The target is a DUF72 domain-containing protein from Bacteria division WOR-3.

Target sequence: MVKIGCCGFPVARSKYFENFDVIEIQRTFYDFVNPHFEFLLKAPQFITHSAKSPTYRRVRIRTDMKLNALGGFQPTKEVFNAYEAVYNYAKILRARIIIFQTPPSFTPKKKNLKNMERFFNKIERGNLILGWESRGRWSPAEIREVCKKFDLVDVVDPFLRGPVSGSLFYFRLHGGRGYRHRYTEEELLQLASSIKKKDGYVMFNNISMFLDAQRFKSLF

Starting binder sequence: NDDEEEEKKVQKFLRELFKLMEEAEKKGDDDSKDEAIKKAKKLYKKYGNTKKLKHLLRVFEYFVLEL

The two are predicted to dock like this:
Amino acid sequence: MVKIGCCGFPVARSKYFENFDVIEIQRTFYDFVNPHFEFLLKAPQFITHSAKSPTYRRVRIRTDMKLNALGGFQPTKEVFNAYEAVYNYAKILRARIIIFQTPPSFTPKKKNLKNMERFFNKIERGNLILGWESRGRWSPAEIREVCKKFDLVDVVDPFLRGPVSGSLFYFRLHGGRGYRHRYTEEELLQLASSIKKKDGYVMFNNISMFLDAQRFKSLF
Amino acid sequence: NDDEEEEKKVQKFLRELFKLMEEAEKKGDDDSKDEAIKKAKKLYKKYGNTKKLKHLLRVFEYFVLEL
């Protein structure tokens, strides 16, 4: 079973729900209207991104947050409080999946791996599926080992690489640098063929995502 | 029943938080973000200070800080 949707609402809510039954939520809220509609969550950057990341250039850090305590799965109150908040939000939304996207600066160093171990061993997961979208300089073997050790879905853009671990696939289609790529019919047919006998999610995040997700959904 | 009443209250609170988030994102300055958090805290108190609503308020604060 393949579920197809977008990363956020590219159109008015009512139009989106006429076309899709799943969405990946980040930095927004939604009232629970349809019990069959599925919400997926992206974890806040305070868990994954150090304060040096360019994703903070427009964020005002509160005075009670220590800059050096943010991101990297560090064993800090700041990181664990952010996880507890998103975990409880996931329960309210009946979301099945939380995605952790790490920045390119989060590399396979011993400190980062120890922090991941401390984080994933300490947090309450319940029945949630957790996904990890790595960036930067991780080998396939390193990604497989991390995902296997902590029971993570390897979240990928399938046009950049294939996933190396997980009980289901989770694809985030970014449309290249700048999110501008419009997927061709041949690209969508090839992707559909590669996943027809598998379970997972195909979540579009390119500028043309509403149209491209509709075109892809029509192949099923 | 009481579970349906609680669920309707949660849904209404989420809708209000969505409106506050949209207003803060549209304006984008630090004063607008602070005002959104202040309004969300007032709504939390108005809706009865439940544990579930406290978690929603907390995640709202994190999301506003990411704007």

All structures and changes in binding described here are computed, not measured.

## Trial 1

The binder edits are Asp30→Asn and Val59→Phe. Asp30, in helix 2, rests against target Arg60, while Val59, in helix 3, contacts target Phe29, Ala85 and Tyr89. The pair is predicted to do essentially nothing to binding and is not kept. Neither new residue holds a steady target contact, which leaves the even result unexplained.

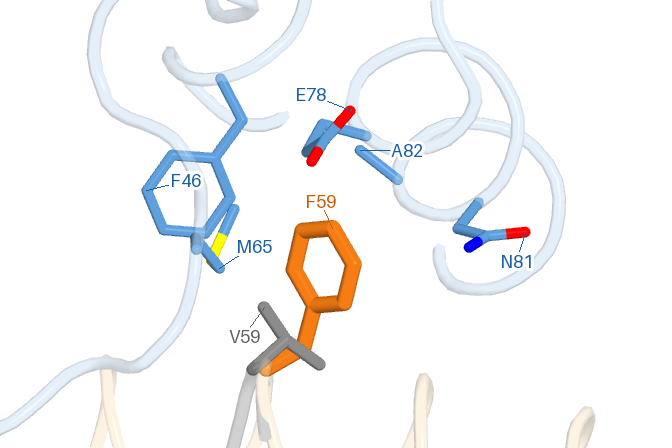
Val59→Phe near target Phe46, Met65 and Ala82, with the old binder laid onto the new pose (old side chain gray, new orange, target residues blue). Here and below, any dashes link polar atoms that lie close in one sampled model; the text counts only contacts that most of the models share.

## Trial 2

Asp30→Trp accompanies Glu61→Asp, in helix 3. Asp30 touches target Arg60, and Glu61 forms a salt bridge with target Arg62. Judged against the running best, the edits confer no clear change in predicted binding and are dropped. Trp30 spreads across target Arg58, Val59 and Arg60 without evident benefit, and the shorter Asp61 preserves the salt bridge.

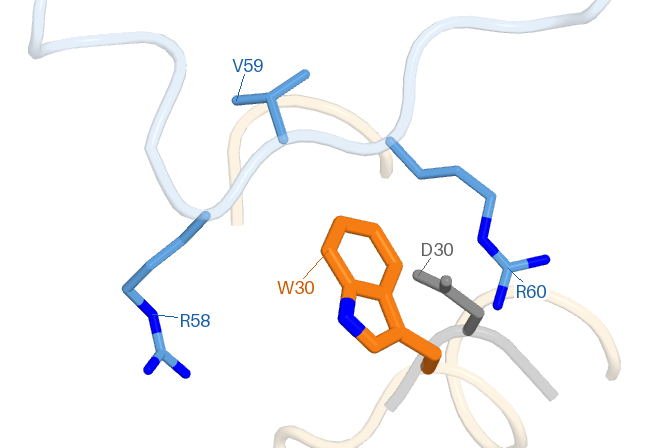
Asp30→Trp with target Arg58, Val59 and Arg60.

## Trial 3

Helix 1 receives Glu7→Gln, Gln11→Asn and Glu22→Lys. Glu7 grazes target Phe32 and Arg94, Gln11 lies against target Phe32, and Glu22 has no steady partner. Introducing these edits raises predicted binding, giving a new running best. Asn11 contacts target Asp31 and Phe32 and hydrogen-bonds to the latter's backbone. That bond may help, although no edit is tested alone.

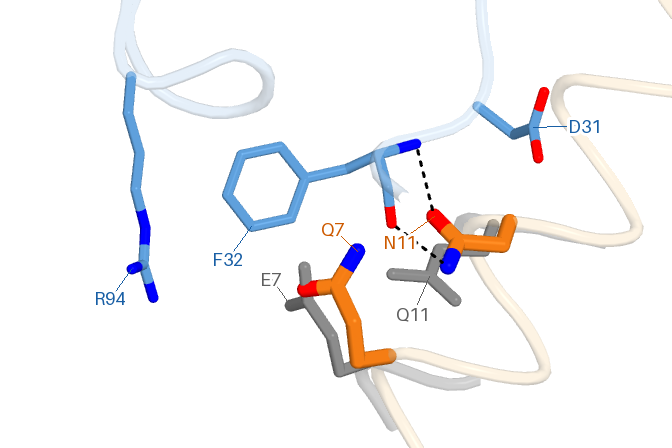
Gln11→Asn and Glu7→Gln with target Asp31, Phe32 and Arg94.

## Trial 4

The edits are Leu14→Met in helix 1 and Lys51→Pro in helix 3. Leu14 contacts target Phe29, Tyr30 and Asp31, whereas Lys51 makes no lasting contact. The predicted change in binding is an increase, and both are kept. Met14 retains target Phe29 and Tyr30, while binder Phe18 gains target Arg13 and binder Leu56 gains target Phe29. Flexible methionine may let the helices settle, or proline may stabilize the start of helix 3.

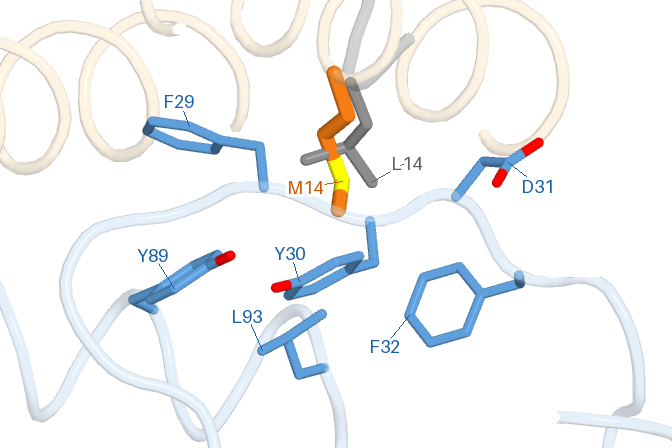
Leu14→Met with target Phe29, Tyr30 and Asp31.

## Trial 5

This trial combines binder Gln7→Glu, Arg58→Phe, Tyr62→His and Phe63→Tyr. Gln7 and Arg58 contribute little contact. Tyr62 sits among target Phe46, Met65, Asn81, Ala82 and Ala85, hydrogen-bonding to the Ala82 backbone, and Phe63 meets target Arg27, Thr28, Phe29 and Tyr89. Benchmarked against the running best, the variant ranks far lower for predicted binding and is discarded. No reliable bound arrangement emerges. Histidine may be too short to replace Tyr62, but the other edits could share the blame.

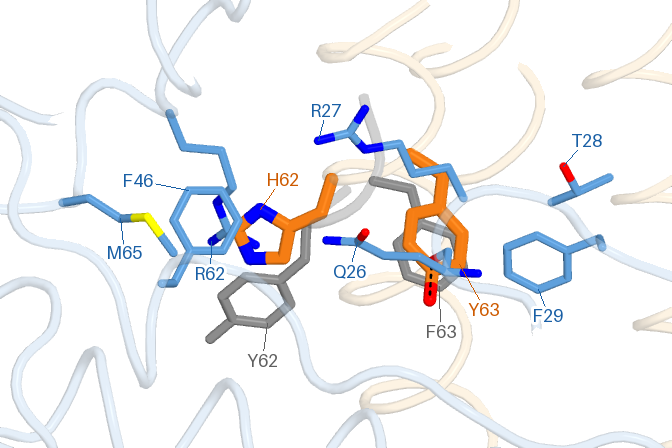
Phe63→Tyr and Tyr62→His with target Arg27, Phe29, Phe46 and Met65.

## Trial 6

Binder Val59→Phe returns, now with Phe63→Val. Both old residues contact target Phe29 and Tyr89, from neighboring turns of helix 3. The prediction is greatly enhanced binding, and the variant becomes the running best. Phe59 packs against target Phe29, Ala85, Val86 and Tyr89, while Val63 only brushes target residues 26–29. Since Phe59 brought no gain in trial 1, its ring may need the room that a smaller residue 63 leaves.

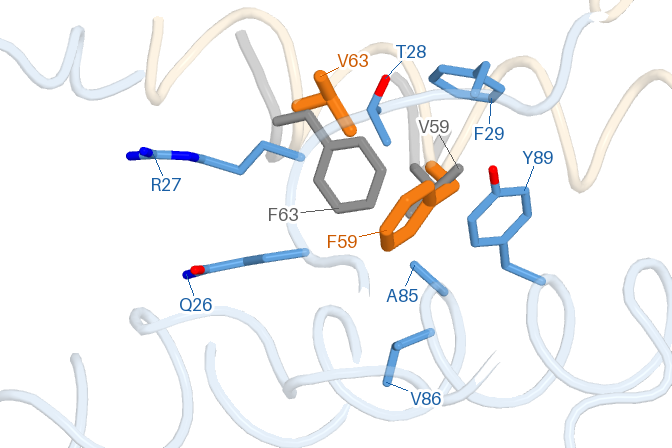
Val59→Phe and Phe63→Val with target Phe29, Ala85, Val86 and Tyr89.

## Trial 7

The binder edits are Asp34→Arg and Leu56→Met. Asp34, in helix 2, forms a salt bridge with target Arg60, and Leu56 contacts target Phe29, Tyr89 and Ile92. Against the running best, they confer sharply diminished predicted binding and are dropped. The complex cannot be modelled with confidence. The charge reversal could repel target Arg60, and methionine may fit the hydrophobic patch less well.

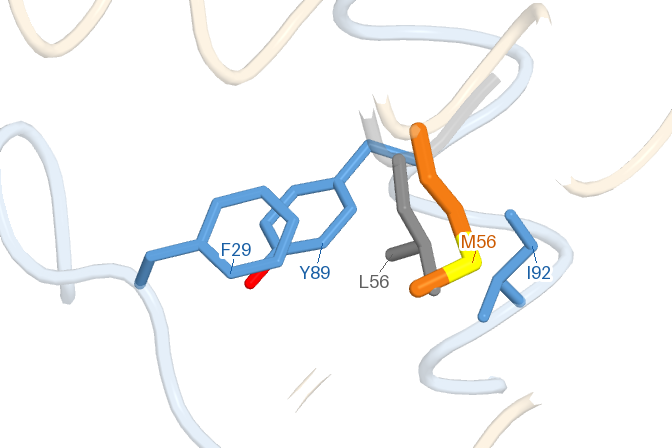
Leu56→Met with target Phe29, Tyr89 and Ile92.

## Trial 8

Binder Met21→Ile, in helix 1, is paired with Arg58→Glu. Met21 contacts target Thr28 and Phe29, and Arg58 skims target Ala85. Introducing the pair lowers predicted binding, so the running best stands. Ile21 reaches only target Phe29, and Glu58 has no steady partner. Binder Asn11 and Arg15 gain polar interactions, so the contacts do not clearly explain the decline.

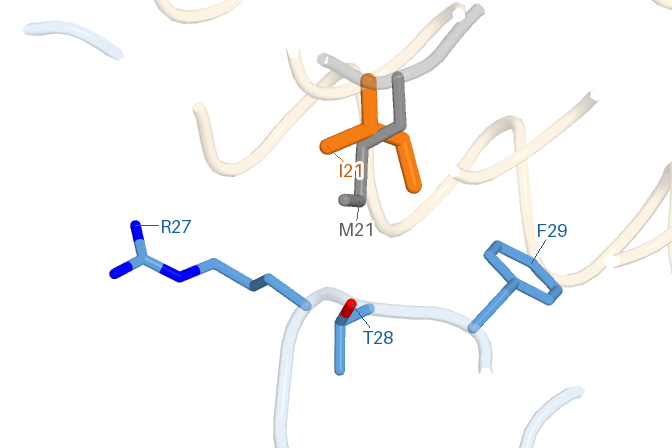
Met21→Ile with target Arg27, Thr28 and Phe29.

## Trial 9

The binder edits are Phe18→Tyr and Phe59→Val. Phe18, in helix 1, touches target Arg13 and Asp31, while Phe59 occupies the patch between target Phe29 and Tyr89. The predicted change in binding is a large decrease, and neither is kept. Tyr18 contacts target Arg13 and Phe29, and Val59 falls short of target Val86. Valines at both binder positions 59 and 63 probably underfill the interface, though Tyr18 may also contribute.

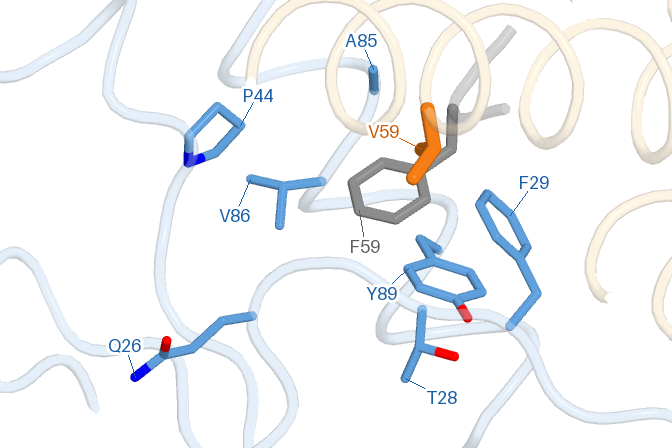
Phe59→Val with target Phe29, Ala85, Val86 and Tyr89.

## Trial 10

Binder Leu17→Arg comes with Leu65→Tyr. Leu17, in helix 1, rests on target Phe29. Leu65, in helix 3, contacts target Phe46, Arg60 and Arg62 and shares a backbone hydrogen bond with that Arg60. Compared with the running best, the variant ranks far lower for predicted binding and is set aside. Its placement on the target is uncertain. Arginine may disrupt the nonpolar packing around target Phe29, and tyrosine may crowd the leucine's site.

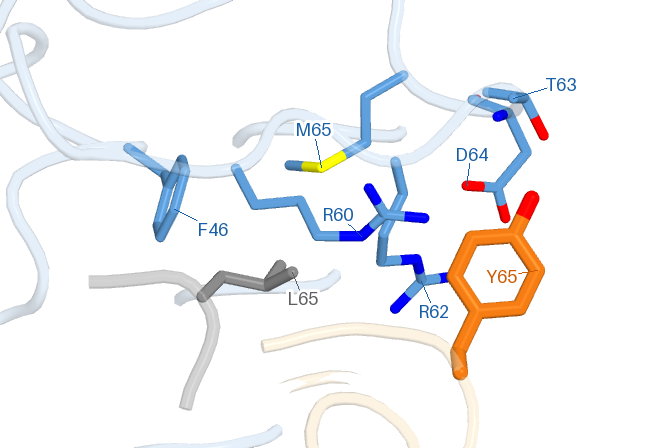
Leu65→Tyr with target Phe46, Arg60 and Arg62, the variant laid onto the earlier design's pose.

## Trial 11

This trial makes binder Val10→Thr, Leu17→Gly and Phe59→Ile. Val10 lightly touches target Ile92, while Leu17 and Phe59 both contact target Phe29. The prediction is greatly reduced binding, and the edits are dropped. No dependable pose is found. The set likely strips too much hydrophobic bulk from around target Phe29, and glycine may also loosen helix 1.

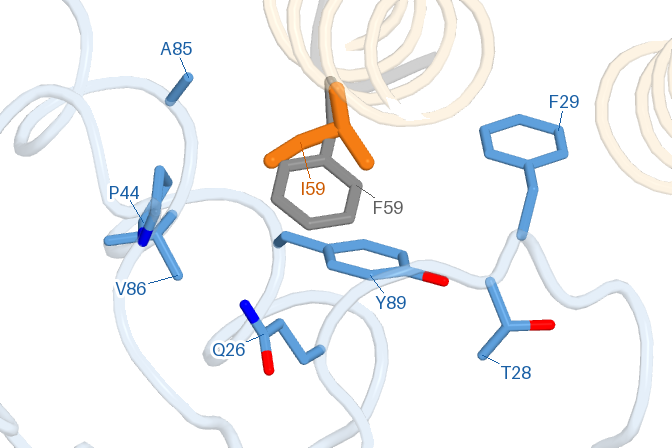
Phe59→Ile with target Phe29, Ala85, Val86 and Tyr89.

## Trial 12

The binder edits are Leu17→Val and Lys52→Pro. Leu17 contacts target Phe29, and Lys52 grazes target Ile92. Judged against the running best, they confer much weaker predicted binding and are not kept. Both contacts persist, but binder Lys33 loses its hydrogen bond to the backbone of target Arg58. Valine may pack less fully than leucine, or a second consecutive proline may distort helix 3.

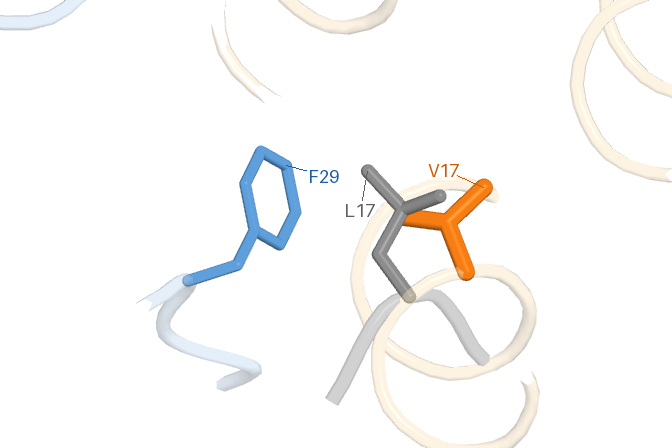
Leu17→Val with target Phe29.

## Trial 13

Binder Asp30→Asn returns alongside His55→Ala, in helix 3. Asp30 now forms a salt bridge with target Arg60, and His55 lies against target Asn88. Introducing the pair raises predicted binding, and both are carried forward. Asn30 still touches target Arg60, without the salt bridge, and Ala55 just reaches target Asn88 and Ile92. The contacts do not explain the gain, though small, helix-favoring alanine may ease the fit.

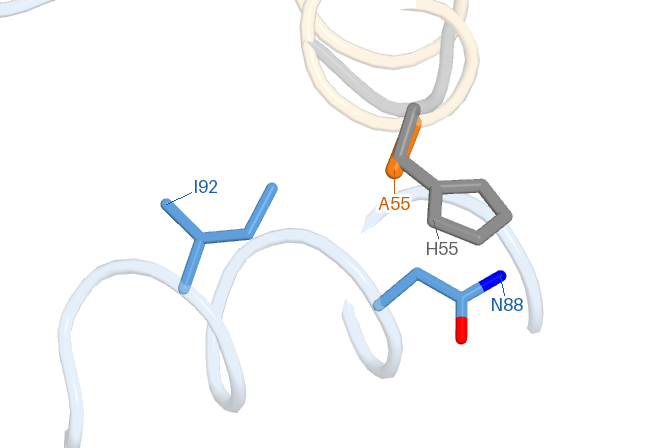
His55→Ala with target Asn88 and Ile92.

## Trial 14

The binder receives Phe18→Asp, Met21→Val, Lys26→Arg and Arg58→Asn. Phe18 contacts target Arg13 and Asp31, Met21 contacts target Thr28 and Phe29, Lys26 has no steady partner, and Arg58 skims target Ala85. The predicted change in binding is an increase, and all four are kept. Asp18 forms a salt bridge with target Arg13 and a hydrogen bond to the backbone of target Phe29, whose contact with binder position 21 survives. Binder Glu25 also pairs with target Arg27. These polar interactions plausibly help, although no edit is isolated.

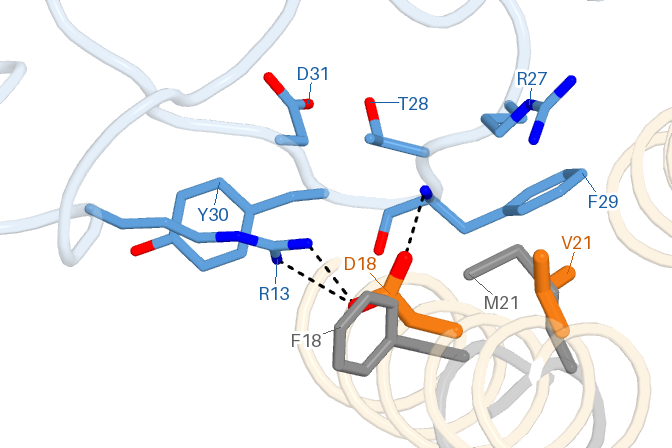
Phe18→Asp and Met21→Val with target Arg13, Arg27 and Phe29.

## Trial 15

The binder edits are Asp18→His, Lys52→Glu and Val63→Phe. Asp18 bonds to target Arg13 and Phe29, Lys52 contacts target Ile92, and Val63 contacts target Arg27 and Phe29. Benchmarked against the running best, the variant ranks far lower for predicted binding and is discarded. His18 makes neither polar bond, Glu52 stays on target Ile92, and Phe63 adds target Thr28. Binder Met14 loses target Phe29, Tyr30 and Tyr89. The lost bonds and crowding beside binder Phe59 are both plausible causes.

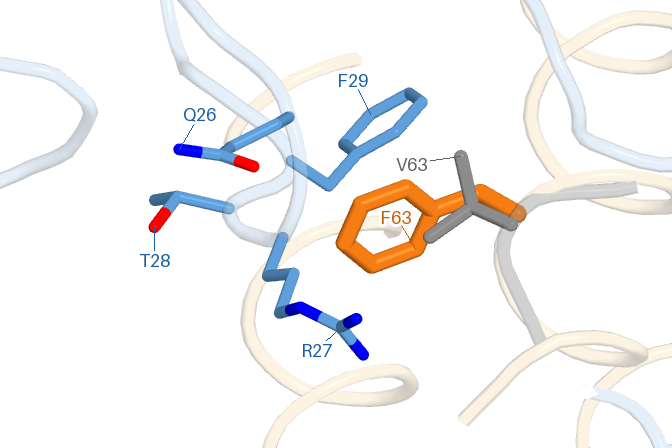
Val63→Phe with target Gln26, Arg27, Thr28 and Phe29.

## Final design

The overall best is the trial 14 design, which carries the edits of trials 3, 4, 6, 13 and 14. It is predicted to bind far better than the starting binder, with a confidently modelled interface.

Final sequence: NDDEEEQKKVNKFMRELDKLVKEAERKGDNDSKDEAIKKAKKLYKKYGNTPKLKALLNFFEYVVLEL

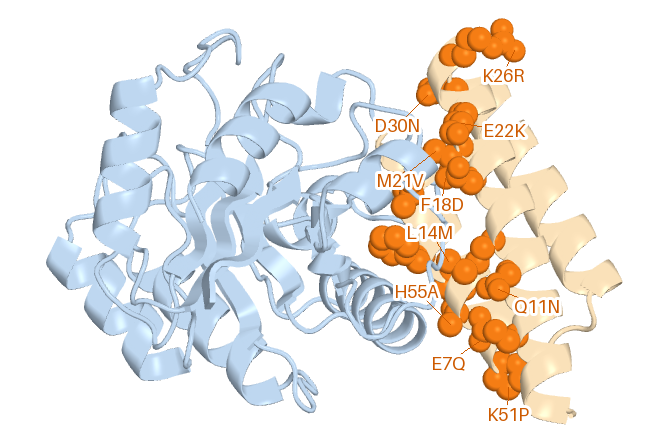
The final complex, with the target pale blue, the binder pale orange and side chains that differ from the start as orange spheres.

The predictions favor a hydrophobic cluster around target Phe29 and Tyr89, formed by binder Met14, Leu17, Val21, Leu56, Phe59, Phe60 and Val63. An aromatic ring at 59 with a small residue at 63 fares best. Binder Tyr62, Leu65 and Glu66 extend the interface over target Phe46.

At the edges, the predictions favor acidic residues facing target arginines: binder Asp18 with Arg13, Glu25 with Arg27, Asp34 with Arg60 and Glu61 with Arg62. Binder positions 30, 55 and 58 accept small neutral side chains.

Because edits came in groups, the cautions are tentative. The predictions disfavor replacing binder Leu17, Tyr62 or Leu65, shrinking Phe59, placing rings at both 59 and 63, removing the negative charge at 18 or 34, and putting proline at 52.